# Tuning a nanobody against 3-oxoacyl-[acyl-carrier-protein] reductase

The target is 3-oxoacyl-[acyl-carrier-protein] reductase, an enzyme that reduces a keto group during fatty acid synthesis. The site on it is built mostly from loops and helices, and mixes hydrophobic side chains with polar and charged ones.

Target sequence: MNTNKRTCVITGASRGIGRAITKELGQSGANVIVNYRSSESAAYDVAESIEENGGTAVPVQADVSDISEVRAMRDTVHGEFGSIDVLVNNAGITVDKTFTNMTEEDWKQVIDVNLGGVFNCTKTFYEDIKKANEGRLINISSVIGKQGNYGQSNYAASKSGMLGFTRSIALELASSGSTANCVAPGYTRTDMVDDVPEDIQDKLRSKIPLNRFAEPEEIANVVRFLASEESSYMTGEVIDVNGAIDL

The binder is a nanobody of 122 residues.

Starting sequence: QVQLQESGGGSVQAGGSLTLSCAASGYSIKAFWMGWFRQAPGKENEGVAAISPDGSSTTYADSVKGRFTISRDNAKDTVYLRMNSLKPEDTAIYYCASMLILGNMGVVEAYWGQGTQVTVSS

Predicted structure:
């Protein structure tokens, strides 16, 4: 009986929210695949931390915008664990420019990683998730996908587009009892710069009704819940975790 | 009071050089991306150059690459735009901006200067 040994792939898992998700799932007893593109030492540090606490973690390099690399990652994961139960699509980039200055390459680069990468990973692991007992697709969006932001028309489009993608996949997975959901974080303390003056930090926090930034672990806790059997009736949802900044 | 003040604008002949300065007061620019924007008469606002908080990354509009250089001095809370080989097309009001970028949330706070005129005669 394999009720406690789920296998999870987390894309962009070496830093920020992805690192927190990976640590949370690994510490909860899952096998975790620590996907990274370029930050090898950070990915191995995450894996070492999980294994020092008795978990199982395997770093795997793949650029999610390249489906051949994603299929190579699948082959590695299948060799180690046979199948996956949970896919967390968290990998993403920004290339911020005002629309006047935004080039076709700036647009394509962000779309290919943030939205194309979601397609590539979901397509590659879809049959695993569909056949899993309580399979889970969890896509990390952003409050920016709902509000937009200055200089981020490409990023906002990619984060909004994954909402509709997730709902369509939820409908197709429903007959198998597997679910698909989004988490949309707001302001999160992922790479806080020590040099931000306190009065400016106060101004930013005052925009958030909870009057503070989220910790990455607070996002990871929601992802862990969505990955669990306890969320079995939730599918096609967008879960806002933003301290009520976007009502 | 948080303020940005540009200086160094003026008139110059084509092929000439100018250096613009932008001094921040009321805050430290150390955590901010700094940028220069310009608006020519009857045209849209155009991003010209930007520089990361630690100065390690710079970007330039194609129209100014190789001619303009952005730099910063965090100890003086000042950013510079050195403009060489100026053309009449560079005539515009130049604005300094400081932009706090918070991870993937993009620009979460921005401050703008009042602008300084640059005029390039042919």
């Amino acid at each position: 009986m394999n009720t406690n040994k789920r296998t999870c792939v987390i894309t962009g898992a070496s830093r920020g929210i992805g690192r927190a998700i990976t640590k949370e799932l690994g510490q909860s007893g899952a096998n975790v695949i620590v996907n990274y593109r370029s930050s090898e030492s950070a990915a191995y540090d995450v894996a070492e931390s999980i294994e020092e606490n008795g978990g199982t973690a395997v770093p795997v390099q793949a650029d999610v915008s390249d489906i051949s690399e994603v299929r190579a990652m699948r082959d590695t994961v299948h060799g180690e664990f046979g199948s996956i139960d949970v896919l967390v699509n968290n990998a993403g980039i920004t290339v911020d420019k005002t629309f006047t200055n935004m080039t076709e390459e700036d647009w394509k680069q962000v779309i290919d990683v943030n939205l194309g990468g979601v397609f590539n990973c979901t397509k590659t692991f879809y049959e695993d998730i569909k056949k899993a007992n309580e399979g889970r697709l969890i896509n990390i969006s952003s409050v920016i996908g709902k509000q937009g932001n200055y200089g981020q028309s490409n990023y906002a489009a990619s984060k909004s587009g994954m909402l509709g993608f997730t709902r369509s996949i939820a409908l197709e997975l429903a007959s198998s009892g597997s679910t698909a959901n989004c988490v949309a974080p707001g302001y999160t303390r992922t790479d806080m710069v020590d040099d931000v003056p306190e009065d400016i930090q106060d101004k930013l926090r005052s925009k958030i009704p909870l009057n503070r930034f989220a910790e990455p672990e607070e996002i990871a806790n929601v992802v862990r819940f969505l990955a669990s059997e306890e969320s079995s009736y939730m599918t096609g949802e967008v879960i806002d975790v933003n301290g009520a900044i976007d009502l | 009071q948080v303020q940005l003040q540009e200086s160094g604008g003026g008139s110059v002949q084509a092929g000439g050089s100018l250096t613009l300065s932008c001094a921040a007061s009321g805050y430290s620019i150390k955590a901010f991306w700094m940028g220069w924007f310009r608006q020519a008469p009857g045209k849209e606002n155009e991003g010209v150059a930007a520089i990361s908080p630690d100065g390690s990354s710079t970007t330039y509009a194609d129209s100014v690459k190789g001619r303009f250089t952005i730099s910063r001095d965090n100890a003086k809370d000042t950013v510079y735009l050195r403009m060489n080989s100026l053309k009449p097309e560079d005539t515009a009001i130049y604005y300094c901006a400081s932009m706090l970028i918070l991870g993937n949330m993009g620009v979460v706070e921005a401050y703008w200067g009042q602008g300084t005129q640059v005029t390039v005669s042919s």

Residues are numbered sequentially along each chain, not by an antibody scheme. All structures and binding effects here are computed, not measured, and may be mistaken.

At the start, the binder's CDR3 loop supplies most of the contacts, lying against target residues that include Val143, Ile144, Tyr155 and Tyr187. Salt bridges join binder Glu109 to target Lys203 and Lys207, and binder Lys30, in CDR1, to target Asp195. Each step makes its swaps in the incumbent, the best design so far, and is judged against it.

## Step 1: S28A and F32T

Swapping S28A and F32T in CDR1 lowers predicted affinity. Binder Ser28 and Phe32 each only graze target Pro197, and the variant cannot be placed with confidence, so its contacts are unknown. Such light contacts explain little, although losing an aromatic ring might disturb the loop's own shape. The starting design remains the incumbent.

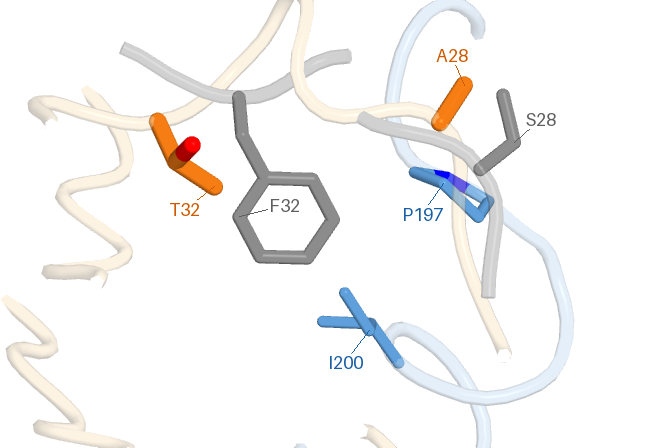
The F32T and S28A swaps near target Pro197 and Ile200, with old side chains in gray, new ones in orange and target residues in blue. Throughout, dashed lines are the polar contacts of just the one model drawn; the discussion ignores those that don't recur across predictions.

## Step 2: Y27F and V107L

With Y27F in CDR1 and V107L in CDR3, predicted affinity is lower. Binder Tyr27 has no persistent contact with the target, while Val107 hydrogen-bonds to target Asn149 through its backbone. Leucine could in principle make the same bond, but the variant has no reliable pose in which to check. The contacts leave the loss unexplained, and both swaps are dropped.

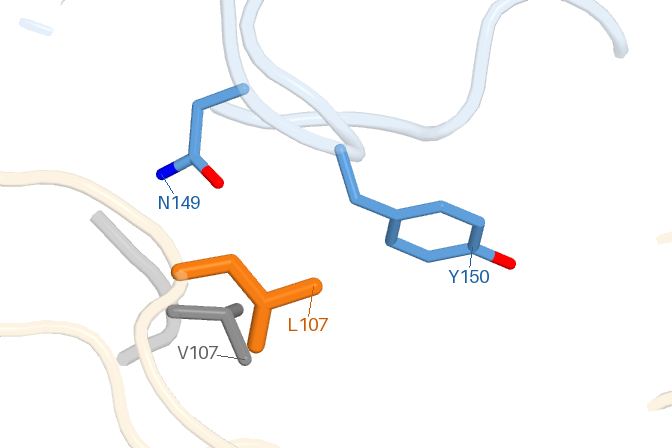
The V107L swap beside target Asn149 and Tyr150.

## Step 3: A31Y and M105G

The pair A31Y and M105G gives lower predicted affinity. In the incumbent, binder Ala31 rests against target Asp195 and Val196, and Met105 lies against Val143, Ile144, Gly186 and Tyr187.

Glycine has no side chain to cover that hydrophobic patch, and tyrosine may be too bulky for the alanine's place. Either could account for the result, since the variant's placement is uncertain and the swaps come together. Neither is kept.

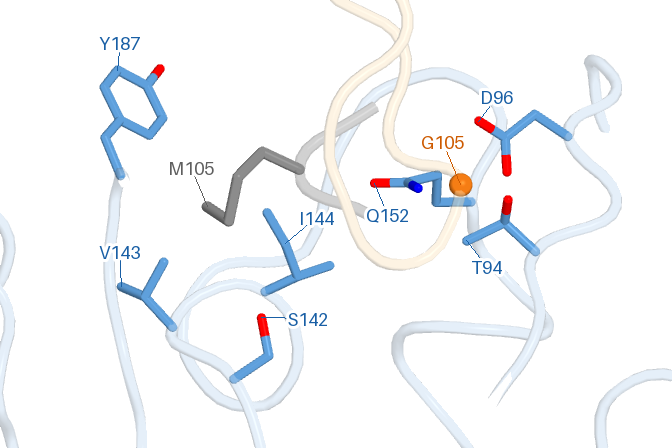
The M105G swap, overlaid on the incumbent's pose, among target residues including Val143, Ile144 and Tyr187.

## Step 4: Y27R and K30H

Predicted affinity falls when Y27R is combined with K30H. Binder Tyr27 has no steady target contact to lose, but Lys30 forms the salt bridge with target Asp195. Histidine is shorter and mostly uncharged at neutral pH, so it is probably a poor substitute. No dependable pose emerges to confirm this, and the incumbent stands.

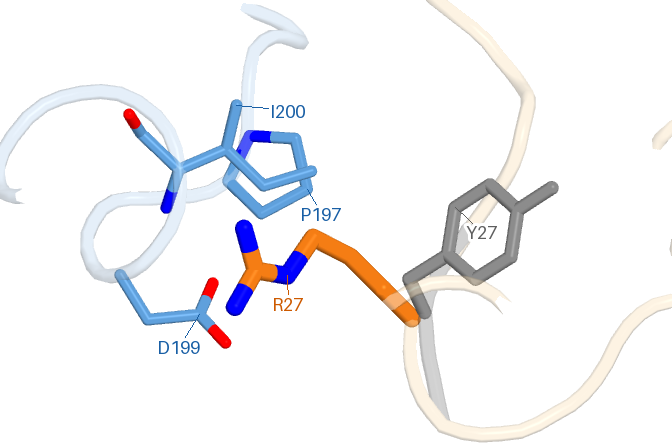
The Y27R swap, overlaid on the incumbent's pose, near target Pro197, Asp199 and Ile200.

## Step 5: N104V and V108W

Two CDR3 swaps, N104V and V108W, leave predicted affinity lower. Binder Asn104 sits against target Thr94 and Tyr155, and Val108 against Tyr187 and Leu204. Valine removes a polar group at 104, while tryptophan needs far more room at 108. Crowding is a plausible cause, but the modelled complex is too uncertain to show it. Both swaps are discarded.

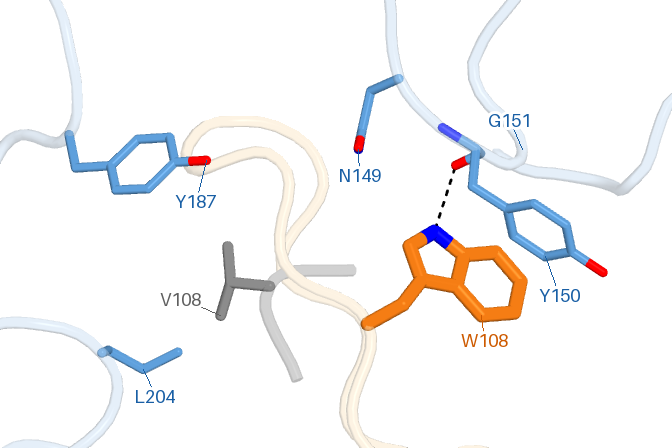
The V108W swap near target Tyr150, Tyr187 and Leu204.

## Step 6: Y27H and L102R

Making Y27H and L102R together reduces predicted affinity. Binder Leu102, in CDR3, brushes target Met192 and Phe213, hydrophobic neighbors that offer no counter-charge for arginine. That mismatch may matter, though the variant lacks a trustworthy pose. Every pair that replaces Tyr27 has so far fared worse, so an indirect role for the tyrosine is also possible. The incumbent is retained.

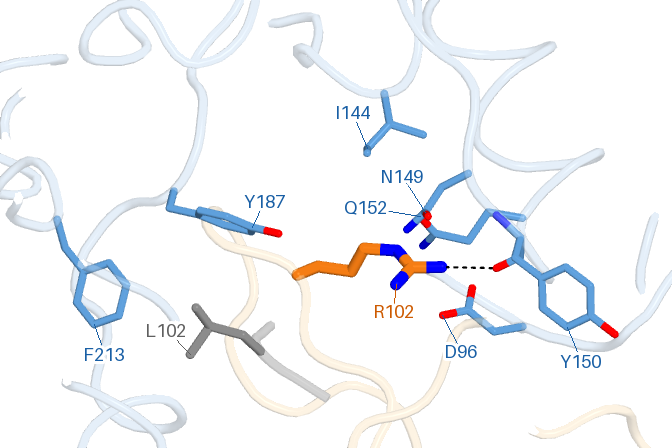
The L102R swap with target residues including Ile144, Tyr187 and Phe213.

## Step 7: N104A and G106P

For N104A with G106P, predicted affinity is lower. Alanine trims the binder side chain that meets target Thr94 and Tyr155. Binder Gly106 lightly touches target Asp96, Asn149 and Gln152, and proline there would sharply restrict the backbone. The loop may need that freedom, but no clear binding mode is found, and neither swap goes forward.

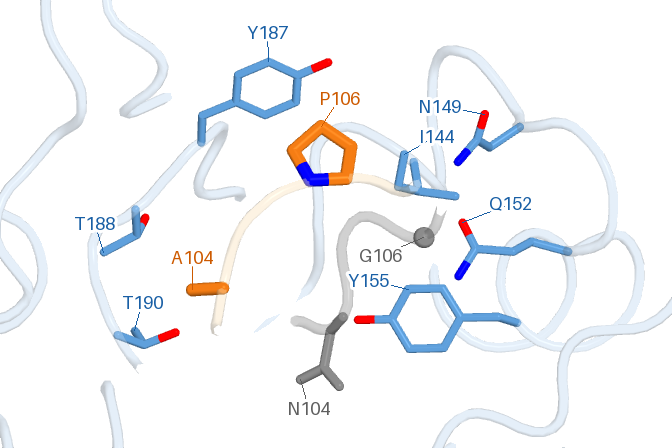
The N104A and G106P swaps, overlaid on the incumbent's pose, near target Asn149, Gln152 and Tyr155.

## Step 8: L102I and N104E

After L102I and N104E, predicted affinity is about the same. Isoleucine keeps binder position 102 hydrophobic, and glutamate keeps 104 polar while adding length and charge. The variant's pose is unresolved, so the contacts cannot say whether both swaps are harmless or their effects cancel. The starting design is still the incumbent.

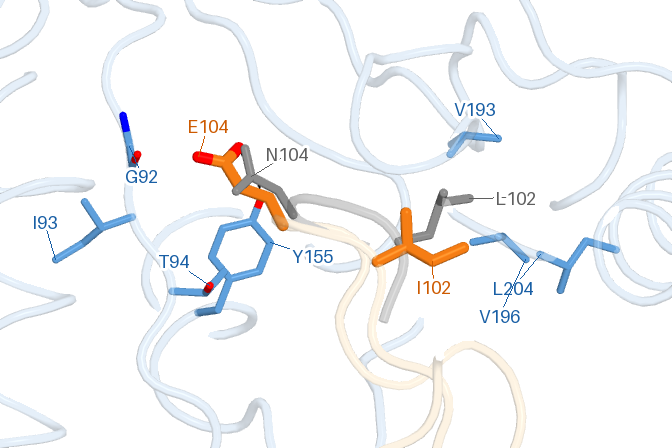
The N104E and L102I swaps near target Thr94, Tyr155 and Val196.

## Step 9: L102M and G103E

With L102M and G103E, predicted affinity is much higher. Where binder Leu102 only skimmed target Met192 and Phe213, Met102 packs against Tyr187 and Phe213. Its longer, flexible side chain is well suited to aromatic surfaces. Binder Gly103 had no lasting contact, whereas Glu103 reaches target Gly16 and Ile17 and hydrogen-bonds to the Ile17 backbone. An exposed backbone amide is a natural partner for a carboxylate.

The pose also shifts. Binder Asn104 gives up its packing on target Thr94 and Tyr155 and its backbone bond to Gln152, and gains a backbone bond to Ser142. The improvement probably reflects this reseating as well as both new side chains, and cannot be assigned to one swap. The variant becomes the incumbent.

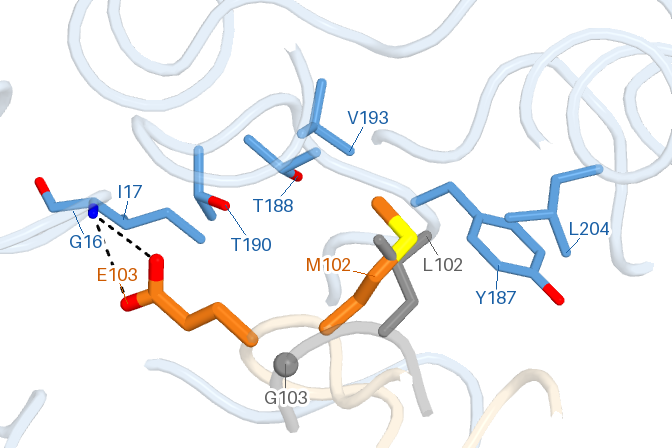
The L102M and G103E swaps with target residues including Gly16, Ile17 and Tyr187.

## Step 10: N104T and Y111W

Adding N104T and Y111W raises predicted affinity. In the shifted pose, binder Asn104 bonds through its backbone to target Ser142 and Tyr155, and through its side chain to Tyr155. Thr104 keeps the backbone bonds, trades the side-chain bond for one to the backbone of target Gly186, and packs against Pro185. A hydroxyl and a methyl group seem to suit this partly polar recess.

Binder Trp111 covers target Ile200, as the tyrosine did, with a larger ring system. Elsewhere, binder Lys30, Phe32 and Glu109 gain packing on target Met192, Val196 and Ile200, respectively. Both swaps pass into the new incumbent.

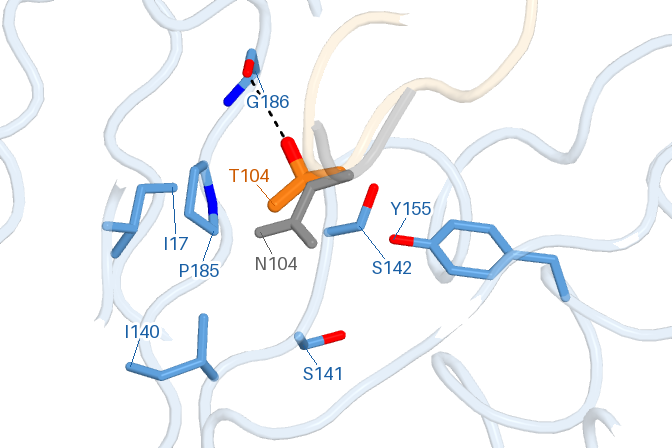
The N104T swap among target Ser142, Tyr155, Pro185 and Gly186.

## Step 11: M102L and W111Y

The swaps M102L and W111Y restore two original residues, and predicted affinity is lower. Binder Met102 contacts target Tyr187, Thr190 and Phe213, but leucine reaches only Tyr187. Tyr111 still meets target Ile200. Binder Lys30, Phe32 and Thr104 also lose their packing on target Met192, Val196 and Pro185, respectively.

Methionine's reach is the most visible explanation, though the smaller ring at 111 may contribute. The incumbent keeps Met102 and Trp111.

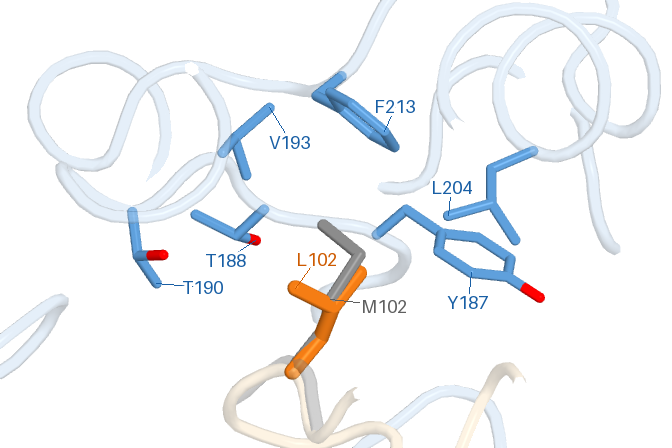
The M102L swap near target Tyr187, Thr190 and Phe213.

## Step 12: P53G and L100I

Predicted affinity drops with P53G in CDR2 and L100I in CDR3. Gly53 loses the proline's faint contact with target Met192, while Ile100 keeps the leucine's contact with target Val196 and adds Met192. Binder Val2 gains target Pro197 and Ile200, and binder Ala31 gains Met192.

However, binder Lys30 loses its packing on target Met192 and Asp195, along with its salt bridge. The new hydrophobic contacts apparently fail to make up for this, and the incumbent is unchanged.

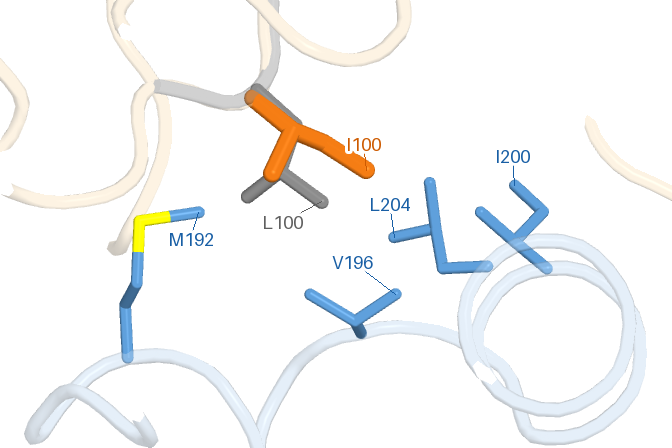
The L100I swap beside target Met192, Val196, Ile200 and Leu204.

## Step 13: T104G and V108P

Combining T104G with V108P makes predicted affinity much lower. Glycine removes the binder side chain that meets target Pro185 and Gly186. Proline replaces the valine lying against target Tyr187 and Leu204. Loosening the backbone at one point and stiffening it at another may distort CDR3, although the variant cannot be positioned reliably. Both swaps are set aside.

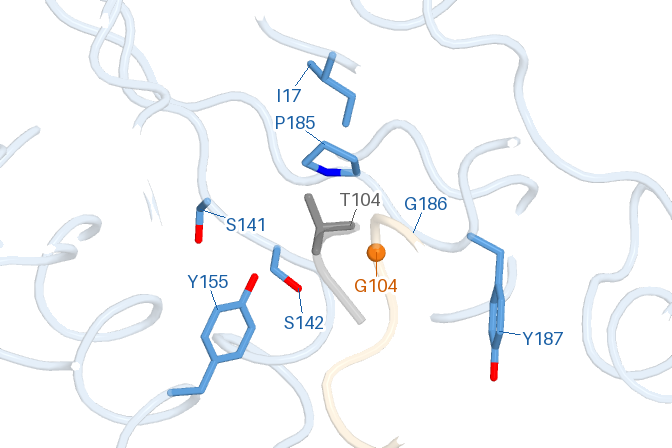
The T104G swap, overlaid on the incumbent's pose, near target Ser142, Tyr155, Pro185 and Gly186.

## Step 14: M102L and T104D

Under M102L and T104D, predicted affinity is much lower, and no convincing pose is obtained. Leucine at binder position 102 showed a shorter reach in step 11, where the loss was milder. That suggests aspartate adds a penalty, perhaps by placing charge against target Pro185 and beside binder Glu103. The comparison is imperfect because position 111 also differs. Glutamate at 104 was tolerated in step 8, but in a design without Glu103 or the shifted pose. The incumbent stays.

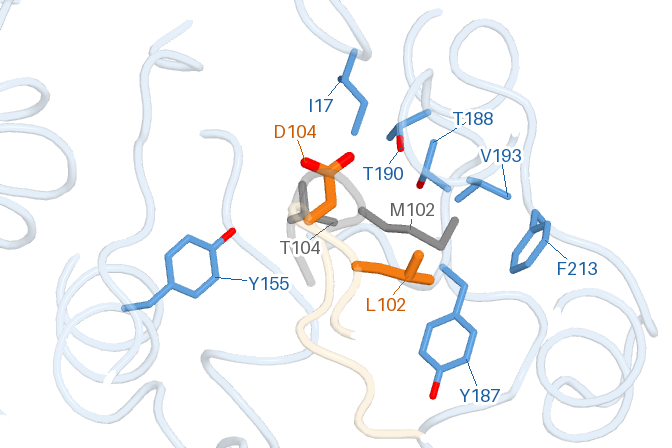
The T104D and M102L swaps near target Tyr155, Tyr187 and Phe213.

## The resulting design

The best design is the one from step 10, carrying L102M, G103E, N104T and Y111W. Its predicted affinity is much higher than that of the starting design, and its interface is modelled with moderate confidence.

Final sequence: QVQLQESGGGSVQAGGSLTLSCAASGYSIKAFWMGWFRQAPGKENEGVAAISPDGSSTTYADSVKGRFTISRDNAKDTVYLRMNSLKPEDTAIYYCASMLIMETMGVVEAWWGQGTQVTVSS

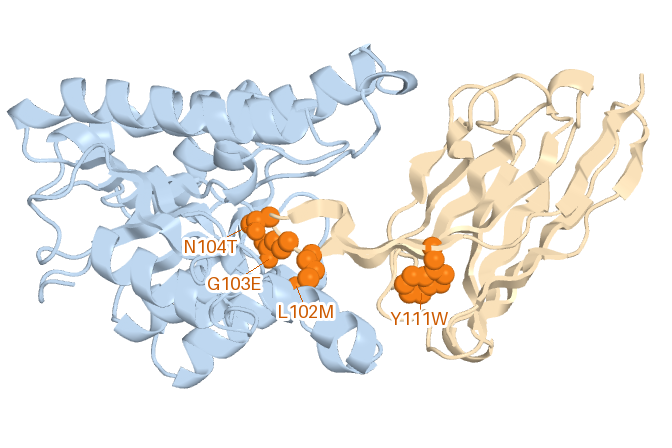
The whole final complex, with the target in pale blue, the binder in pale orange and side chains that differ from the start as orange spheres.

## What this target wants from a binder

The predictions favor an interface carried by CDR3, with a polar pair set between two methionines. Binder position 102 suits a long, flexible hydrophobic side chain against target Tyr187 and Phe213. Position 103 suits a glutamate that reaches the target Ile17 backbone, and 104 a small hydroxyl-bearing residue beside target Pro185 and Gly186. Binder Met105 covers target Val143, Ile144 and Tyr187.

Around this core, the favored design has a compact valine at 108 against target Leu204 and a large aromatic at 111 over target Ile200. It also keeps two salt bridges, from binder Lys30 to target Asp195 and from binder Glu109 to target Lys203.

The predictions disfavor variants with glycine at 104 or 105, proline at 106 or 108, tryptophan at 108, arginine at 102, or aspartate at 104 next to Glu103, as well as those that lose the Lys30 salt bridge. Because every swap was made with a partner, these are preferences inferred from pairs.